# Refining a nanobody against quinol monooxygenase YgiN

The target was the quinol monooxygenase YgiN from *Saccharothrix*.

Target sequence: MSILVRVEVTVPEAQLDEFRELAEKLTTAIEDEPGTIRYRWFTGKDPSMFVLIEEFVDEDAALDHNRNCGALLEKIATVSTVTRNDVYGTLSDDIKRELESKQGKFTFAPLFD

Starting nanobody, numbered sequentially rather than by an antibody scheme: DVQLVESGGGLVQPGGSLRLSCAASESIFVGYNAAWYRQGPGEQRELVAVISPRGNPYYADSVKGRFTISRDNAKNMVYLLMSNLRPEDTAVYYCNRLDGGPWGQGTQVTVSS

Predicted complex (target, then binder):
């Protein structure tokens, strides 16, 4: 079962250039990740708001992304604020509890098999 | 229109080896994950192996240690070396990008017991 993730962030105007550089580096870094199906950044009318759409072949692939991109993920977190993180798919109970214990993070299980 | 042509399938005894090839009419794999899928009789198409743009592989548990995926970006080719074949590997094998695309006709692999 693939794992789909939607991450919504806001970025202060003064940090937009650095954020864009780091987002591009992340998009290049996932070229090492065979389990990452999709990794795309989007913007809308609010110039400070960005959405990342991620898709992974399974939960282990999502965890591998966190390991592969750990340093970049730490750095981009210094210039942005995650305002919502929605995770869709079949997650282990431990990961589901960990995510649901945090504000702004929501998990959604498949309605159908 | 992009075309994918799978080849290298055939009839083989259990324990045998085959090397599948995937030729793309355009440079569709550069910068993307390339994948092999298979579909057995009466089954849904399933992911077998993925190779990232930088050459990192992923394998389904059922084929780990027996199959090797590789790519040649200059020739727009993706390969699957299958060793120690089993009757349950009998299927039509397809290549594609992991994020999707048009399907070729596939190449039949039959492992006779």
């Amino acid at each position: 079962m693939s794992i789909l993730v939607r991450v919504e962030v806001t970025v202060p105007e003064a940090q937009l250039d650095e954020f864009r550089e780091l987002a591009e580096k992340l998009t290049t870094a996932i070229e090492d990740e065979p389990g990452t199906i999709r990794y795309r950044w989007f913007t809308g009318k609010d110039p400070s708001m960005f959405v990342l759409i991620e898709e992974f072949v399974d939960e282990d692939a999502a965890l591998d992304h966190n390991r592969n991109c750990g340093a970049l993920l730490e750095k981009i977190a210094t210039v942005s604020t995650v305002t919502r993180n929605d995770v869709y798919g079949t997650l282990s109970d431990d990961i589901k509890r960990e995510l649901e214990s945090k504000q702004g993070k929501f998990t959604f299980a498949p309605l159908f098999d | 229109d992009v075309q994918l042509v799978e080849s290298g399938g055939g009839l083989v005894q259990p324990g045998g080896s085959l090397r599948l090839s995937c030729a793309a009419s355009e440079s569709i794999f550069v910068g993307y994950n390339a994948a092999w899928y298979r579909q057995g009789p009466g089954e849904q198409r399933e992911l077998v192996a993925v190779i990232s743009p930088r050459g990192n592989p992923y394998y389904a548990d059922s084929v780990k240690g027996r199959f090797t995926i590789s790519r040649d970006n200059a020739k727009n080719m993706v390969y699957l070396l299958m060793s120690n074949l089993r009757p349950e590997d009998t299927a039509v094998y397809y290549c594609n990008r992991l994020d999707g695309g048009p399907w070729g006709q596939g190449t039949q692999v039959t492992v006779s017991s």

All structures and outcomes described here were computed rather than measured, and they may not reflect real binding.

## Trial 1: N33V

Binder N33, in CDR1, hydrogen-bonded to the backbone of target E33 and T36 and rested against target P34. Against the starting design, N33V likely lost on binding by a wide margin and was discarded. The variant could not be placed reliably on the target, probably because valine's side chain cannot make the amide's hydrogen bonds.

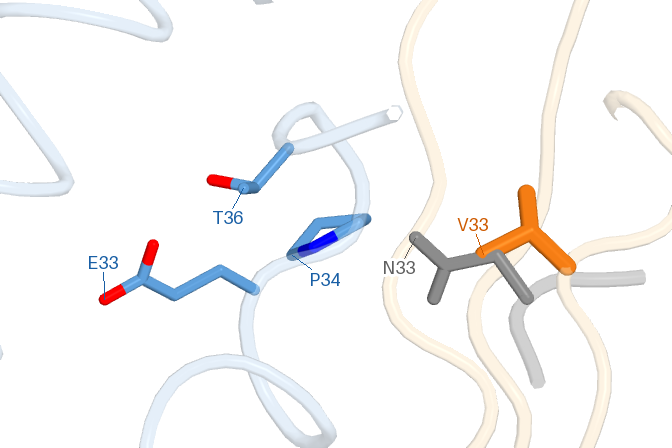
N33V beside target E33, P34 and T36, with the old side chain gray, the new one orange and target residues blue. Throughout, dashed lines are the polar contacts of just the one model drawn; the text counts only contacts that most of the models share.

## Trial 2: Y32S

Binder Y32, in CDR1, had no consistent contact with the target. The Y32S variant's affinity probably rose above that of the starting design, and it became the working design. Serine made no consistent contact either, so the contacts did not explain the gain.

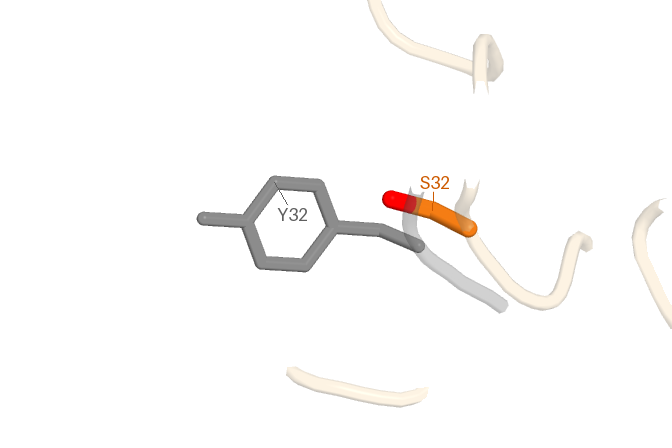
Y32S, with no target residue near enough to be drawn.

## Trial 3: G31P/D99E

Binder G31, in CDR1, grazed target E31, while binder D99, in CDR3, grazed target I37 and R38. With G31P/D99E, the binder was likely far looser than the working design, and neither replacement was kept. No dependable complex emerged. Proline may have restricted CDR1, or the longer glutamate may have fitted poorly, but the effects could not be separated.

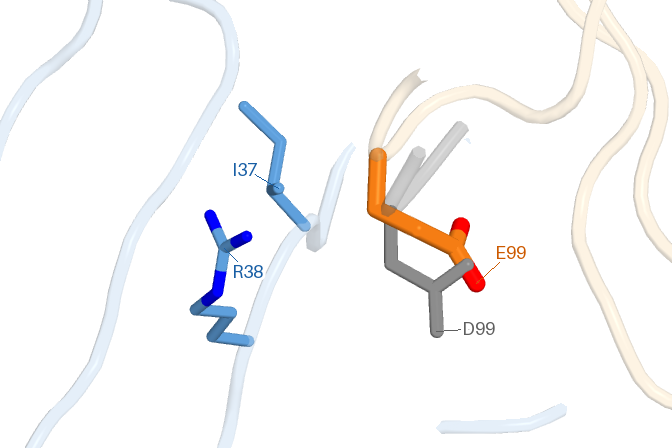
D99E beside target I37 and R38.

## Trial 4: P57V

Binder P57, in CDR2, made only marginal contact with target P34. The predicted effect of P57V was to boost binding, and it was carried forward. Valine remained just as marginal, but binder S52 gained hydrogen bonds to the backbone and side chain of target D32, and the backbone of binder R54 also bonded to that aspartate. Removing proline's constraint may have let the loop settle more favorably.

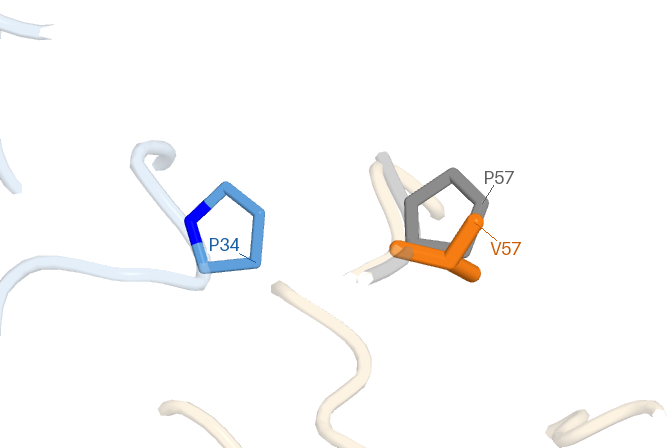
P57V beside target P34.

## Trial 5: G55M

Binder G55, in CDR2, lightly brushed target D32. Following G55M, the binder was expected to bind more weakly than the working design, so glycine stayed. Methionine found no lasting contact, and binder S52 lost its hydrogen bond to the backbone of target D32. The turn may depend on backbone angles that glycine adopts most easily.

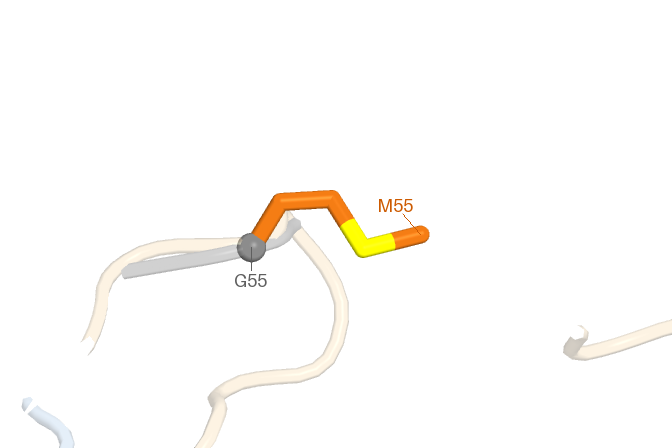
G55M, with no target residue near enough to be drawn.

## Trial 6: Y58F/L98N

Binder Y58, in CDR2, lay against target P34, V57 and D58 and hydrogen-bonded to the last. Binder L98, in CDR3, covered target I37 and V57. Computed affinity following Y58F/L98N turned out much lower, and the pair was dropped. The binding geometry became uncertain. Phenylalanine lacked the hydrogen-bonding hydroxyl, and asparagine offered a polar group to a hydrophobic patch; either could have been responsible.

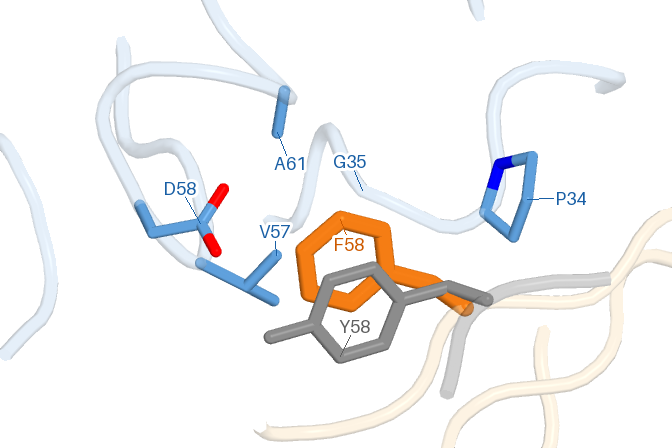
Y58F beside target P34, G35, V57, D58 and A61.

## Trial 7: S52D

Binder S52, in CDR2, fitted against target D32 and P34 and hydrogen-bonded to the aspartate's backbone and side chain. Against the working design, S52D likely lost heavily on binding and was rejected. No well-defined pose remained, plausibly because a hydrogen-bond donor had become a negative charge facing another carboxylate.

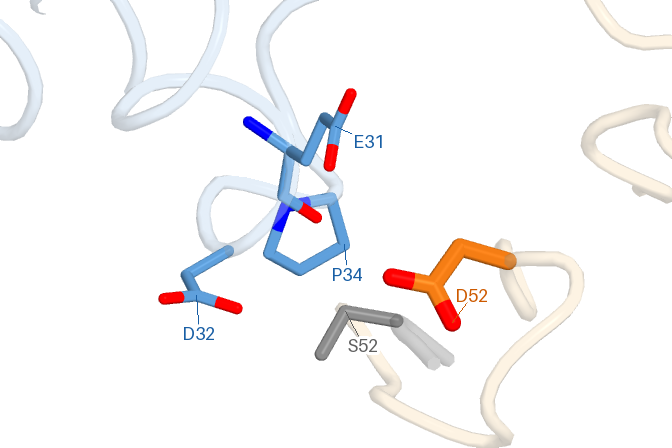
S52D beside target E31, D32 and P34.

## Trial 8: S52R/L98M

Binder S52 engaged target D32 and P34, and binder L98 rested on target I37 and V57. The S52R/L98M variant's affinity probably sank far below that of the working design, which was retained. The variant had no reliable placement. Arginine may have been too bulky for the serine's site despite its complementary charge, although methionine could also have contributed.

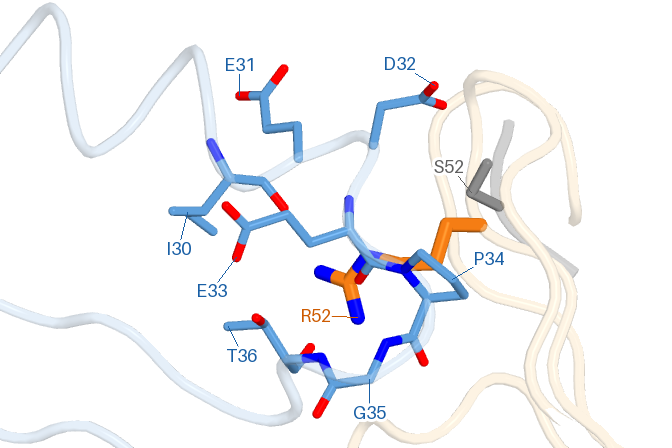
S52R, laid onto the earlier design's pose, beside target residues I30 through T36.

## Trial 9: V50S/R54S

In CDR2, binder V50 leaned on target P34, while binder R54 lay against target D32 and bonded to it through its own backbone. With V50S/R54S, the binder was likely tighter, and both replacements entered the working design.

Binder S50 hydrogen-bonded to the backbone of target P34, and binder S54 kept the backbone bond to target D32 while adding one from its hydroxyl. Binder P53 also settled against target D32, and binder L98 against target G35. Small hydroxyl side chains appeared to suit this loop's exposed polar groups, but neither replacement could be credited alone.

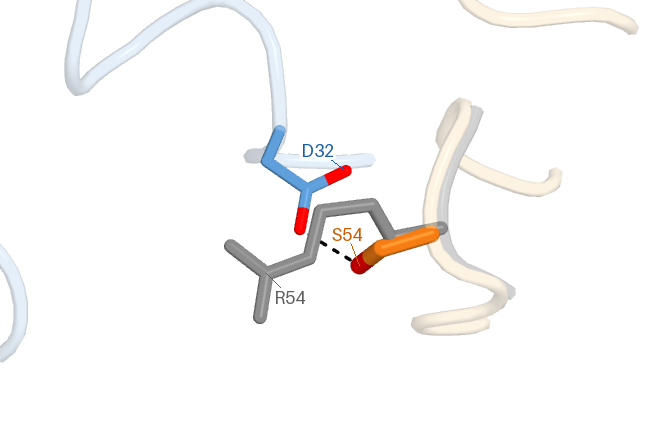
R54S beside target D32.

## Trial 10: D99Y

Binder D99, in CDR3, skimmed target I37 and R38. The modelled effect of D99Y was to reduce binding sharply, so aspartate stayed. Tyrosine packed against target I37, and binder S50 against target P34, but binder N33 lost its hydrogen bond to the backbone of target T36. The ring may have shifted the binder, gaining packing at the expense of a more valuable interaction.

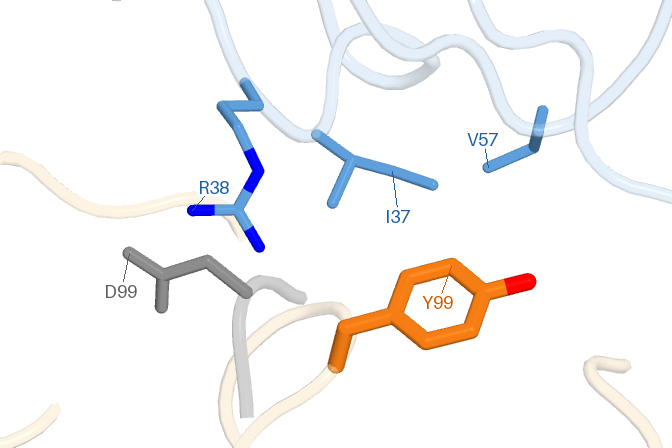
D99Y beside target I37, R38 and V57.

## Trial 11: Y58E/L98F

Binder Y58 contacted target P34, V57 and D58, and binder L98 contacted target G35, I37 and V57. Predicted affinity following Y58E/L98F turned out far lower, and the pair was set aside. No convincing complex was obtained. Glutamate may have been repelled by target D58, or the rigid phenylalanine may have crowded the leucine's site.

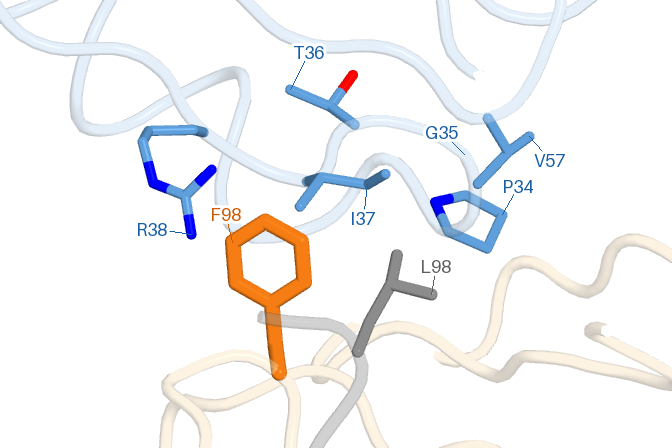
L98F, laid onto the earlier design's pose, beside target P34 through R38 and V57.

## Trial 12: S32K

Binder S32, in CDR1, had no stable partner on the target. Against the working design, S32K likely won on binding and was adopted. Lysine had no stable partner either, leaving the gain unexplained by contacts. Longer-range attraction to the acidic target surface was one possibility.

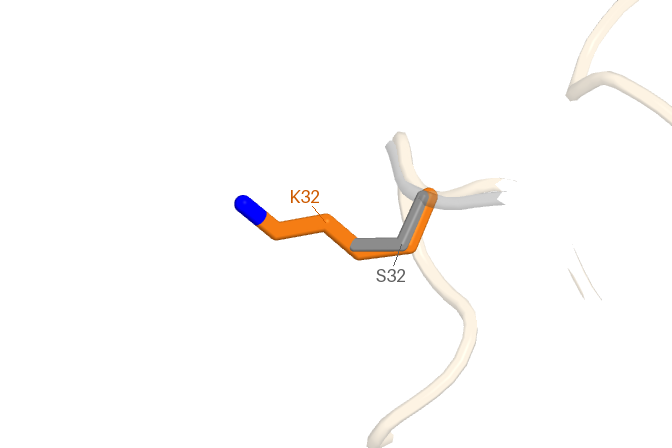
S32K, with no target residue near enough to be drawn.

## Trial 13: P53H

Binder P53, in CDR2, sat against target D32. The P53H variant's affinity probably fell below that of the working design, so proline was kept. Histidine only brushed target E31. Binder S52 lost both hydrogen bonds to target D32, and the backbone of binder S54 lost its own, suggesting that proline had held the turn in a shape suited to bonding.

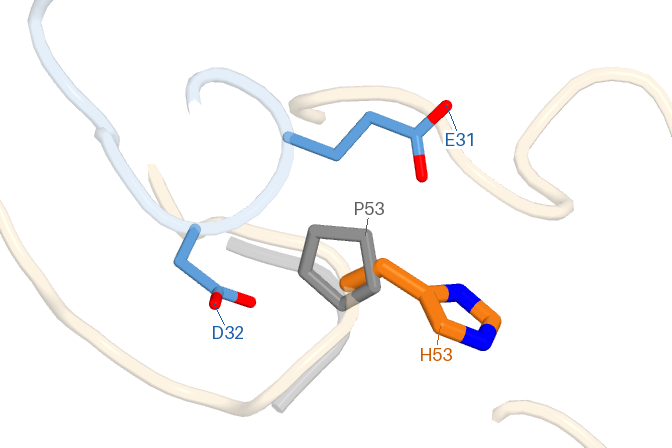
P53H beside target E31 and D32.

## Trial 14: S50E

Binder S50 hydrogen-bonded to the backbone of target P34. With S50E, the binder was likely much looser than the working design, and the replacement was discarded. Its position on the target became uncertain. Glutamate was probably too long for the site, and its carboxylate could not donate a hydrogen bond to a backbone carbonyl.

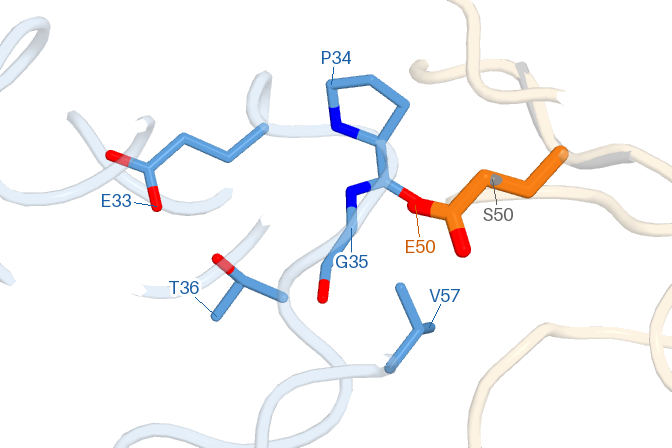
S50E, laid onto the earlier design's pose, beside target E33 through T36 and V57.

## Trial 15: S50T

Binder S50, bonded to the backbone of target P34, was next replaced by threonine. S50T was predicted to leave binding about as it was, and the working design kept serine. Threonine made the same hydrogen bond, suggesting that the site tolerated an extra methyl group while the hydroxyl remained.

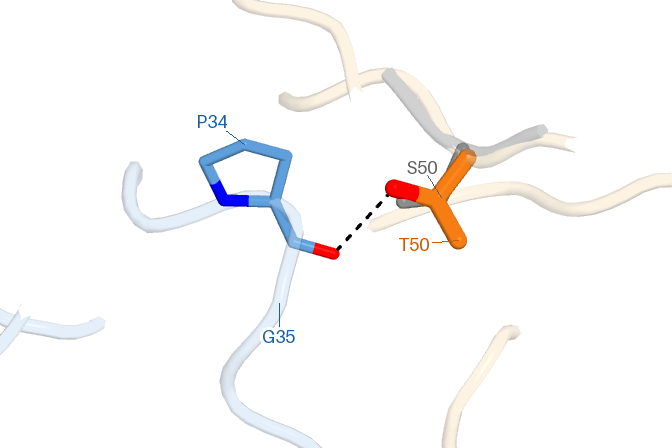
S50T beside target P34 and G35.

## Trial 16: I51Y

Binder I51, in CDR2, scarcely reached target P34. Following I51Y, the binder was expected to bind more weakly, so isoleucine stayed. Tyrosine made no persistent contact. Binder S50 gained packing against target P34, but binder N33 lost both its own packing there and its bond to the backbone of target T36. The larger side chain may have displaced neighboring CDR1.

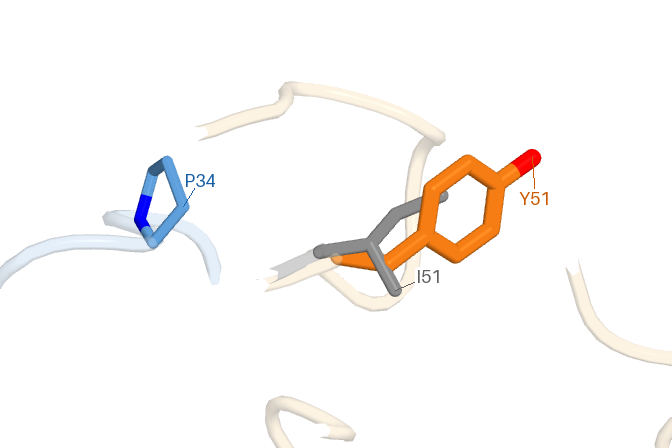
I51Y beside target P34.

## Trial 17: Y58D

Binder Y58 spanned target P34, V57 and D58, hydrogen-bonding to the aspartate. Computed affinity following Y58D turned out much lower, and tyrosine was retained. The new aspartate packed only against target P34 and lay near the like charge of target D64, while binder P53 lost its packing against target D32. Reduced surface contact and charge repulsion probably both contributed.

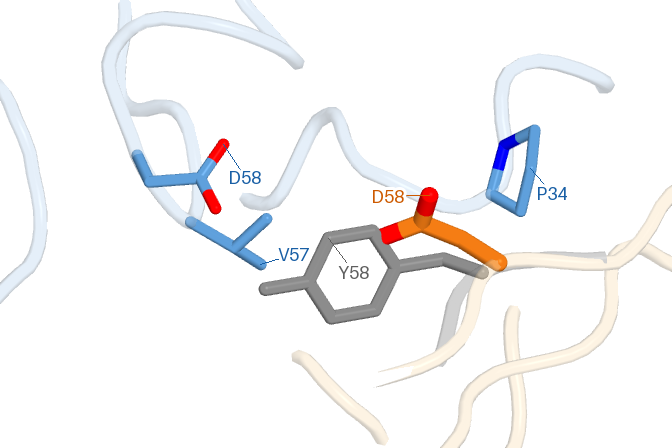
Y58D beside target P34, V57 and D58.

## Trial 18: N56Q

Binder N56, in CDR2, hydrogen-bonded to the backbone and side chain of target D32 and rested on target P34. Against the working design, N56Q likely tied on binding, and asparagine stayed. Glutamine kept the packing but made neither hydrogen bond. Those bonds may have added little, since binder S52 and S54 already engaged the same aspartate.

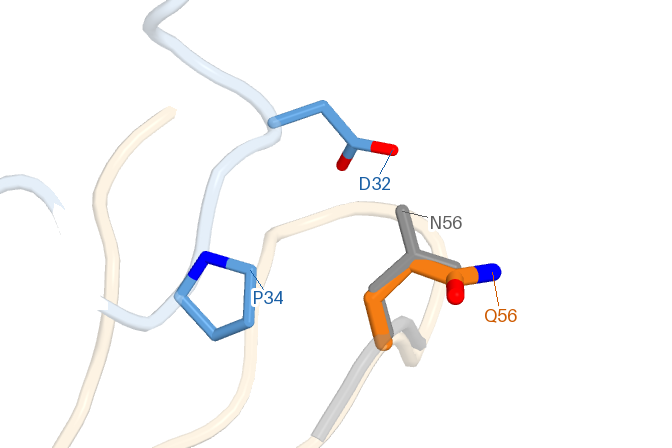
N56Q beside target D32 and P34.

## What this target wants from a binder

The best design carried Y32K/V50S/R54S/P57V relative to the start. It had a confidently modelled interface and was predicted to bind far better than the starting nanobody.

Final sequence: DVQLVESGGGLVQPGGSLRLSCAASESIFVGKNAAWYRQGPGEQRELVASISPSGNVYYADSVKGRFTISRDNAKNMVYLLMSNLRPEDTAVYYCNRLDGGPWGQGTQVTVSS

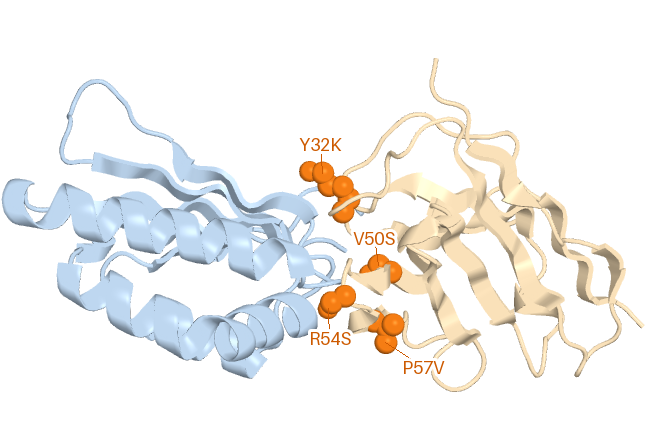
The final complex, with the target pale blue, the binder pale orange and side chains that differ from the start shown as orange spheres.

The predictions favored small hydrogen-bonding side chains around target residues D32 to T36. Binder N33 bonded to the backbone of target E33 and T36, serine or threonine at binder position 50 bonded to that of target P34, and binder S52 and S54 converged on target D32. Binder position 56 accepted either asparagine or glutamine.

Larger side chains covered the adjoining hydrophobic surface. Binder L47, Y58 and L98 all met target V57, with the tyrosine also reaching target P34 and D58, and binder L98 reaching target G35 and I37. The evidence was clearest for tyrosine, because binder L47 was never varied and L98 was never changed alone.

Loop shape also appeared to matter: the predictions favored binder I51, P53 and G55, and valine over proline at binder position 57. Lysine did best of the residues tried at binder position 32, without any steady contact.

The predictions disfavored acidic side chains at binder positions 50, 52 and 58, valine in place of the amide at 33, and the bulkier residues tried at 51, 53, 55 and 99. Each of those bulkier residues cost at least one hydrogen bond made by another binder residue, so a replacement had to be judged by its effect on the whole interface.